Client: Which surface of the target does this nanobody cover? The target is the ribonuclease P protein component from Gordonia: MNAQQTSRRLVRGDFGRTIKSGARVGSRDLTIHFLRVGSAWPDAAGVRKDVALVGGPWFGLIVSKAVGNSVVRHTVARRLRAAFAYLCDSVDLGETYVVIRARPSAATASSLELGKQLVQALKKMESR

The starting nanobody is: QVQLVESGGGVVQAGGSLRLSCAASGSGSYILLMAWYRQAPGNVRRLVAAIGLISGRTNYEDSVRGRFTISRDNAENTVSLQMNSLKPEDTAIYYCNVKYFSDEEDGPSNSWGQGTQVTVSS

A model of the two together, with the target as the first chain:
Amino acid sequence: MNAQQTSRRLVRGDFGRTIKSGARVGSRDLTIHFLRVGSAWPDAAGVRKDVALVGGPWFGLIVSKAVGNSVVRHTVARRLRAAFAYLCDSVDLGETYVVIRARPSAATASSLELGKQLVQALKKMESR
Amino acid sequence: QVQLVESGGGVVQAGGSLRLSCAASGSGSYILLMAWYRQAPGNVRRLVAAIGLISGRTNYEDSVRGRFTISRDNAENTVSLQMNSLKPEDTAIYYCNVKYFSDEEDGPSNSWGQGTQVTVSS
């Protein structure tokens, strides 16, 4: 198990590419995008210069004001970060960009509910 | 919180076999990974084997690879450790560990069993 897998924050450009080009999986409270970095990146020309950081996964959250006030948004963000960290301990994600967008309904979701949705999203991505 | 029930430890002669079992229970929980650790006297607790309940991937300490097999039993929250070709150096307290999400906690958690003694005599 890769208990020491490191996740890194995405920069703005990585958000856009992940959302546009990644596999999208929806759940009740989340929209999740997965984009795996291959050996030929970002395209068949094969130059990986825009993947400056080694390892993976790279992780970003979108928790907009539609989710709630500052306290609610911080709570949702904290729950999602903790759930993602635990998922990384249990599953080898490798060199993958992951963007999680919280829907407004995430404001009332428990850590268990959000964690299960992340797991189910990963299963759906793997079956594709 | 997830509670763990361990069984199967005991005394066995070198070359023998034992099967440990660990059943996890707890309403409102979602289990990600179960593992066996062991602790010999004077040493730190070390990973022996783990199985991810999402992926089914297994991992083993080098010294037990080929001799021990972790597997998921018919009840999805139960795992077993089949220990074959036991050696005196396998003598330790074996602990079950589970990583999970829970309704009762604001965040992911893990739990430990109370441990079961395995003694391998020469």
């Amino acid at each position: 198990m890769n208990a020491q897998q490191t996740s890194r924050r995405l920069v703005r450009g990585d958000f856009g590419r992940t959302i546009k080009s990644g596999a999208r999986v929806g759940s009740r409270d989340l929209t999740i995008h997965f984009l795996r970095v291959g050996s030929a990146w970002p395209d068949a020309a094969g130059v990986r210069k825009d993947v400056a950081l080694v390892g993976g996964p790279w992780f970003g959250l979108i928790v907009s004001k539609a989710v709630g006030n500052s306290v609610v948004r911080h709570t949702v963000a904290r729950r999602l970060r903790a759930a993602f960290a635990y998922l990384c301990d249990s599953v080898d994600l490798g060199e993958t960009y992951v963007v999680i967008r919280a829907r407004p309904s995430a404001a009332t979701a428990s850590s268990l509910e959000l964690g299960k949705q992340l797991v189910q999203a990963l299963k759906k991505m793997e079956s594709r | 919180q997830v509670q763990l029930v361990e069984s199967g430890g005991g005394v066995v002669q070198a070359g023998g076999s034992l099967r440990l079992s660990c059943a996890a229970s707890g309403s409102g929980s979602y289990i990600l990974l179960m593992a066996w650790y062991r602790q010999a006297p004077g040493n730190v607790r070390r990973l022996v084997a783990a199985i991810g309940l999402i992926s089914g991937r297994t991992n083993y300490e080098d010294s037990v690879r080929g001799r021990f097999t972790i597997s998921r039993d018919n009840a999805e929250n139960t795992v077993s450790l089949q220990m074959n070709s036991l050696k005196p150096e396998d003598t330790a307290i074996y602990y079950c560990n589970v990583k999970y999400f829970s309704d009762e906690e604001d965040g992911p958690s893990n739990s430990w069993g109370q441990g079961t003694q395995v003694t391998v005599s020469s």

Consultant: It covers a mostly helical face, including target R78 to S90 and S110 to K123, with both charged and nonpolar side chains. Numbering is sequential along each chain, with no antibody scheme. Every structure and binding change here is computed by a model, not measured.

Client: What does the first step, nanobody mutations G28V and K99A, do?

Consultant: It ranks far lower, with no reliable pose predicted. G28 in CDR1 only grazes target L112, while K99 in CDR3 rests on target Y86 and forms a salt bridge with D89. Alanine loses that reach and charge, but either mutation could be responsible.

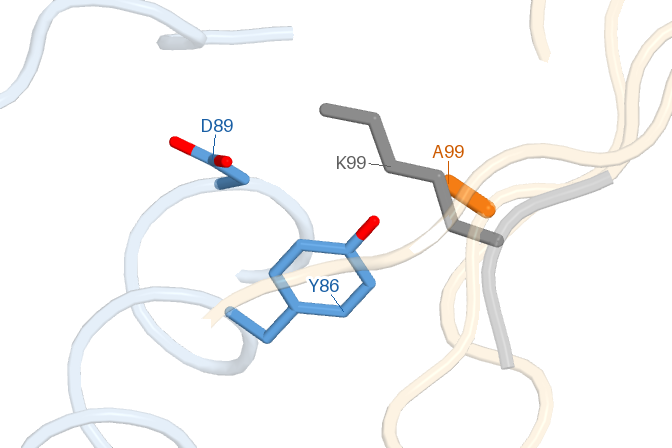
K99A overlaid on the earlier pose near Y86 and D89, with the old side chain gray, the new one orange and target residues blue. These views use one predicted model apiece and draw its polar contacts as dashes; the description keeps to bonds found in a majority of the models.

Client: And I51V with Y100I?

Consultant: The pair comes out far behind in the prediction, and no convincing complex emerges. I51 in CDR2 and Y100 in CDR3 merely brush target M1 and Y86 respectively, so lost contacts hardly explain it.

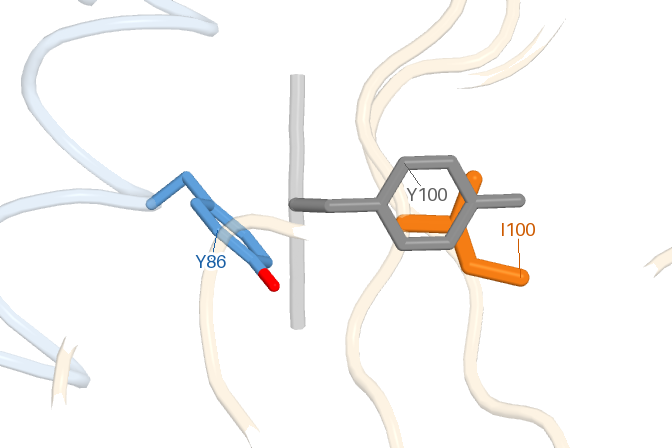
Y100I beside target Y86.

Client: How about Y30P and D106S?

Consultant: They are expected to reduce affinity sharply, and the model cannot place the binder reliably. Y30 lies against target K116 and V119. D106 forms salt bridges with target R78 and R79 and a hydrogen bond to S111. Losing the ring, losing the charge or constraining CDR1 with proline could each matter.

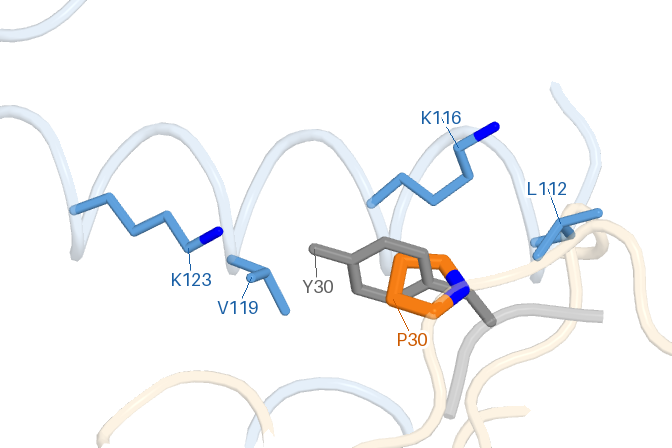
Y30P overlaid on the earlier pose near target L112, K116, V119 and K123.

Client: What about Y30R with A50L?

Consultant: This ranks far lower, again without a dependable pose. Arginine would put a positive charge beside target K116, where tyrosine offers a flat packing surface. But A50, scarcely touching target M1, also gains bulk, so the cause is unresolved.

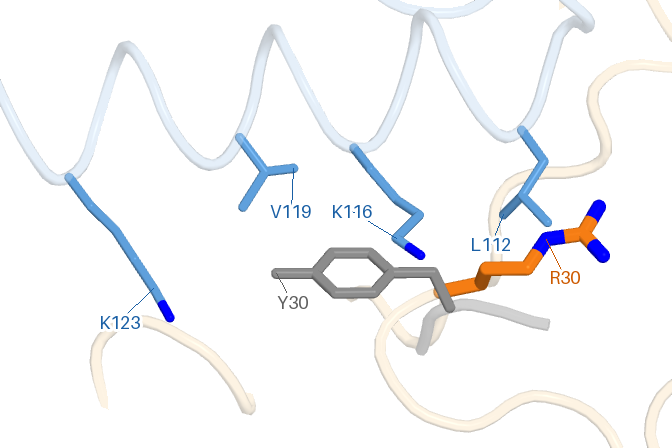
Y30R overlaid on the earlier pose near target L112, K116, V119 and K123.

Client: Next, I54V and K99T?

Consultant: The prediction puts them far behind and leaves the pose uncertain. I54 in CDR2 nestles against target V91, V119 and K123, and K99 meets Y86 and D89. Both side chains shorten, which may remove too much contact at once from this design.

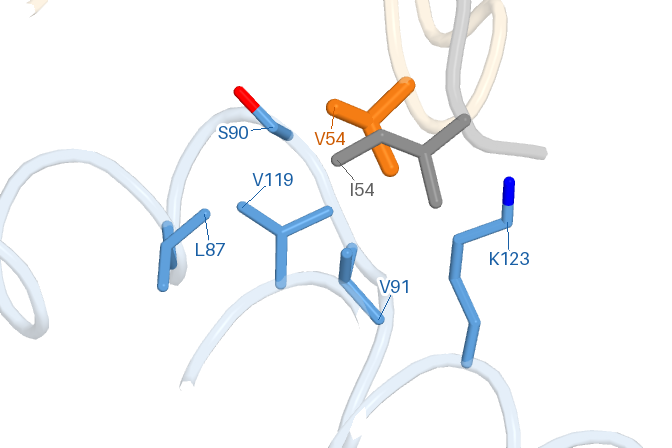
I54V among target L87, S90, V91, V119 and K123.

Client: What happens with L33K and G52N?

Consultant: They are expected to enhance affinity, giving the best design so far. Position 33 gives up packing on target M1 and S90 and just skims Y86. N52, where glycine had almost no contact, sits against S90 and hydrogen-bonds to it, a plausible source of the gain.

Elsewhere, F101 reaches target L87, D103 bonds to S110, and E105 makes a backbone hydrogen bond with S111. Binder K99 loses its salt bridge, D106 its bond to S111, and N110 its bond to Y86.

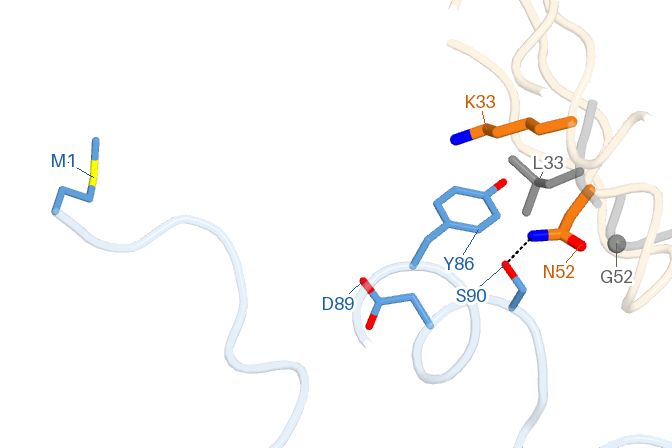
G52N and L33K near target M1, Y86, D89 and S90.

Client: On that design, what do S102N and G107F do?

Consultant: They rank far lower. S102's backbone hydrogen-bonds to the backbone of target L112, and G107's to S111. Both bonds vanish, with N102 only brushing S111 and L112, and F107 grazing A82. The larger side chains may stop CDR3 from lying close.

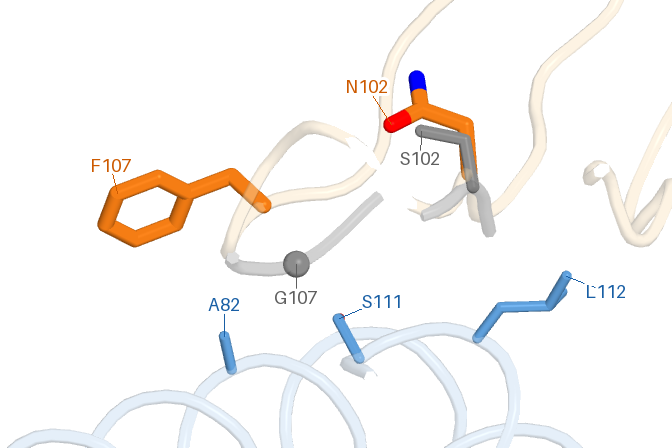
G107F and S102N near target A82, S111 and L112.

Client: And T58I with K99V?

Consultant: These come out ahead in the prediction and are carried forward. Position 58 makes no lasting target contact before or after. V99 still rests on target Y86, and with lysine's salt bridge already gone, a compact, uncharged group may suit that ring. I54 gains target L87 and D103 bonds to the L112 backbone, while G107's bond to S111 drops out.

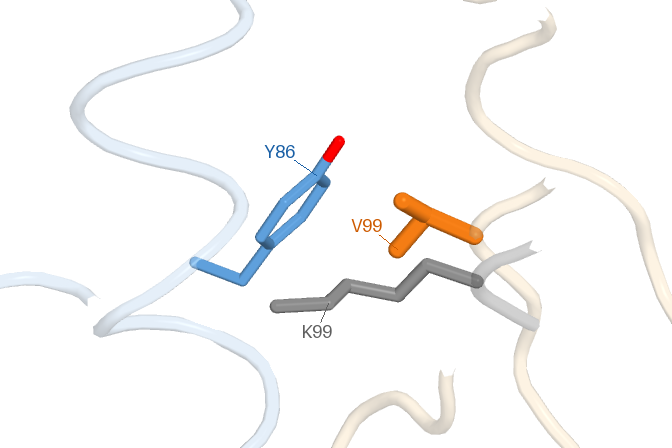
K99V beside target Y86.

Client: What of G28R and E105G?

Consultant: The step ranks higher and becomes the best design so far. R28 lies along target L112 and forms a salt bridge with E113, which glycine cannot do. G105 loses the backbone bond to S111, only skimming it and R79. I54 trades target L87 for S90 and a backbone bond to K123, and S102's backbone bond to L112 appears as D103's disappears. The new charge pair may explain the gain, though it is never tested alone.

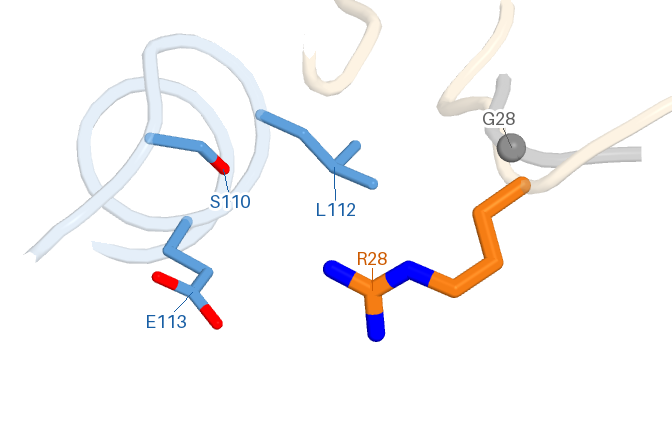
G28R near target S110, L112 and E113.

Client: How do K33R and I54V fare?

Consultant: Predicted affinity is about unchanged, so neither is kept. Arginine, like lysine, just grazes target Y86. V54 loses V119 but retains S90, K123 and the backbone bond, which is apparently enough in this design.

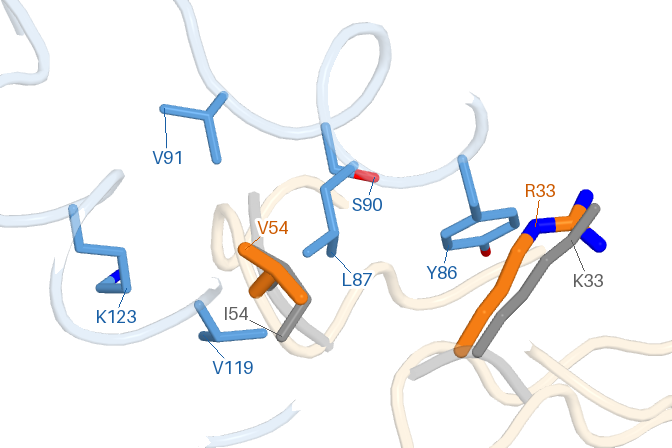
I54V and K33R near target Y86, L87, S90, V91, V119 and K123.

Client: And S29V with V99T?

Consultant: They rank about level, and the best design so far stays. Position 29 hardly meets target L112 either way, and threonine, shaped like valine, still packs against Y86. Both I54V and T99 are thus tolerated here, so their earlier setback probably depends on their pairing or the surrounding sequence.

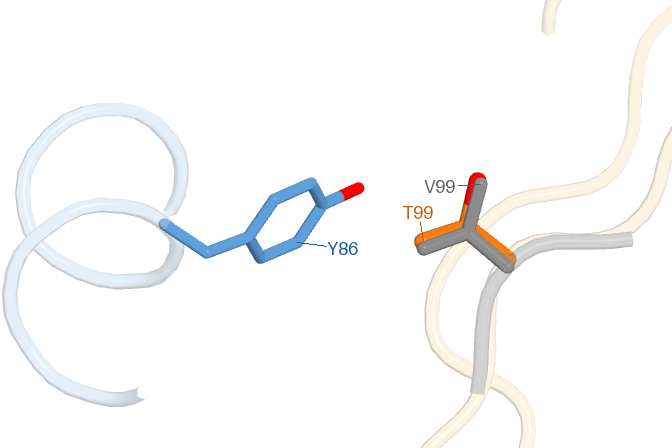
V99T beside target Y86.

Client: What about Y30Q and F101G?

Consultant: A large reduction in affinity is expected, with no trustworthy pose. Y30 covers target K116 and V119, and F101 fills a nonpolar patch of A83, L87, L112 and G115. Removing both rings probably strips away much of the buried surface.

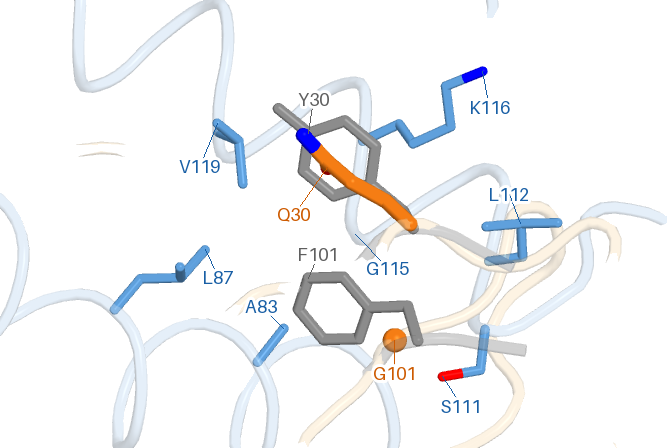
F101G and Y30Q overlaid on the earlier pose near target A83, L87, L112, G115, K116 and V119.

Client: Then S29I and G105A?

Consultant: They come out behind in the prediction. I29 still only brushes target L112. A105 regains a backbone bond to S111, yet I54 loses its packing on S90 and its bond to K123. That suggests a small shift across the interface, outweighing the local gain.

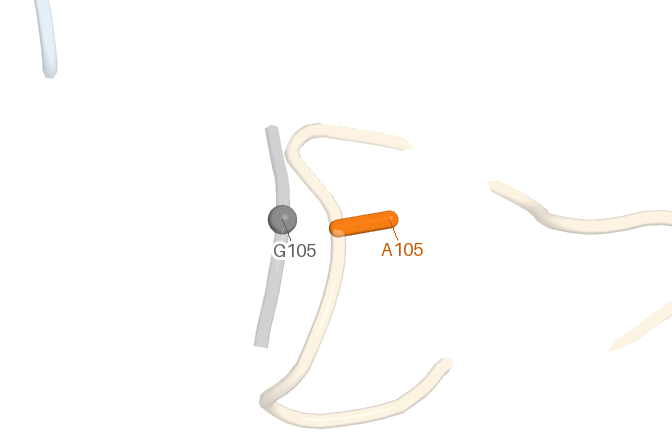
G105A, with no target residue close enough to be drawn.

Client: What do R28H and F101V give?

Consultant: They rank far lower, and the model finds no secure pose. Histidine is shorter than arginine and mostly neutral, a poorer partner for target E113. Valine is probably too small to span the patch from A83 to G115 as F101 does. Their shares of the loss cannot be separated.

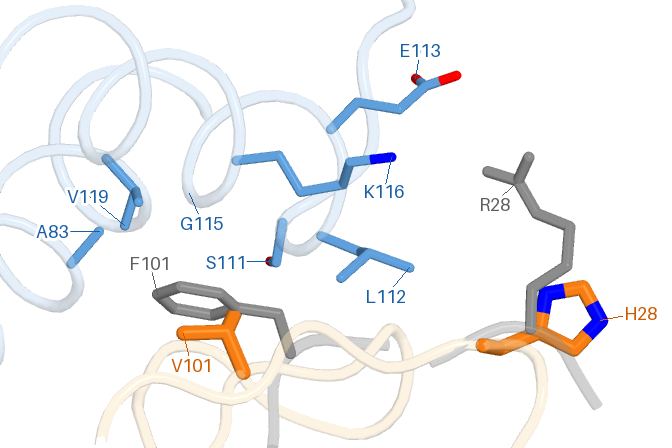
F101V and R28H near target A83, L112, E113, G115, K116 and V119.

Client: And S29V with S102D?

Consultant: The prediction is roughly a tie, so neither is adopted. V29 stays at the fringe of target L112, and D102 preserves the backbone bond to it. Since aspartate resembles asparagine in size, G107F becomes the likelier cause of the earlier drop with S102N.

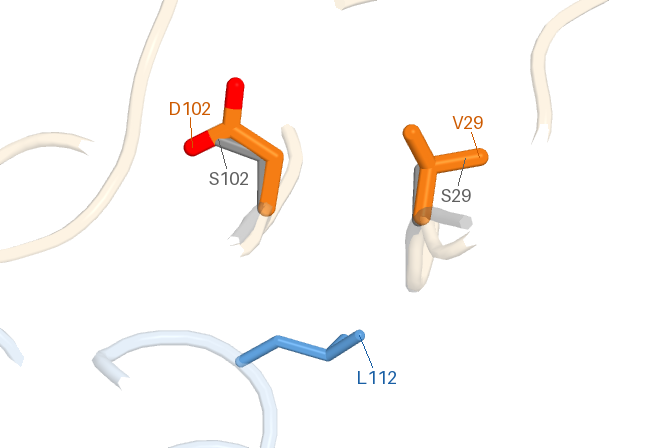
S102D and S29V near target L112.

Client: What about I54D and S102W?

Consultant: They are expected to reduce affinity greatly, and no credible pose results. Aspartate puts a charge where I54 packs against target S90, V119 and K123. Tryptophan may crowd the backbone pairing of position 102 with L112. Either could be costly.

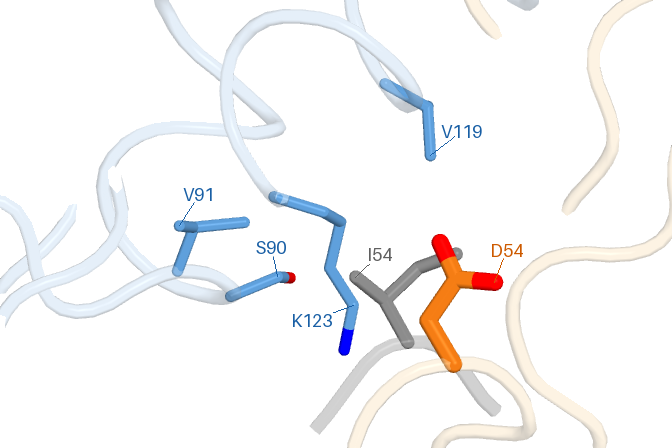
I54D overlaid on the earlier pose near target S90, V91, V119 and K123.

Client: Which design is best overall?

Consultant: The one carrying G28R, L33K, G52N, T58I, K99V and E105G. It ranks far higher than the start, with a confidently predicted interface. Its sequence is: QVQLVESGGGVVQAGGSLRLSCAASGSRSYILKMAWYRQAPGNVRRLVAAINLISGRINYEDSVRGRFTISRDNAENTVSLQMNSLKPEDTAIYYCNVVYFSDEGDGPSNSWGQGTQVTVSS

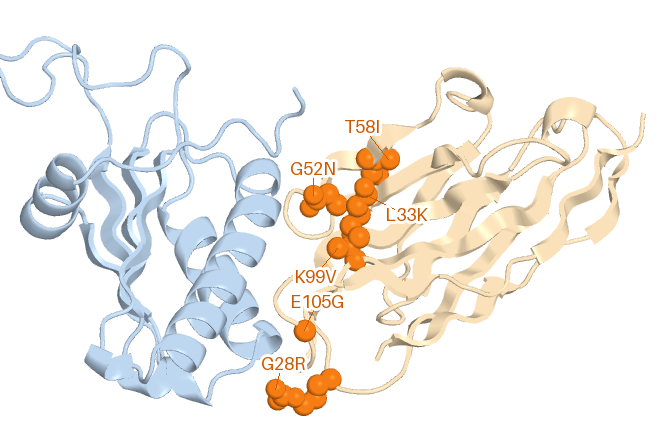
The final complex, with the target pale blue, the binder pale orange and side chains that differ from the start as orange spheres.

Client: So what does this target want from a binder?

Consultant: With the caution that every mutation comes paired, the predictions favor a nonpolar center with matched charges around it. That means aromatic rings at binder 101, on target A83, L87, L112 and G115, and at 30, on K116 and V119. A branched aliphatic residue suits 54, near V119 and K123, while L32, P108 and valine or threonine at 99 cover target Y86.

Around these, they favor arginine at binder 28 for target E113, aspartate at 106 for R78 and R79, and asparagine at 52 for S90. CDR3 does best lying close to target S110 to L112, with D103, serine or aspartate at 102, and glycines at 105 and 107. Position 29 accepts serine or valine. The predictions argue against removing either ring, putting a charge at 54, or adding large side chains at 102 or 107.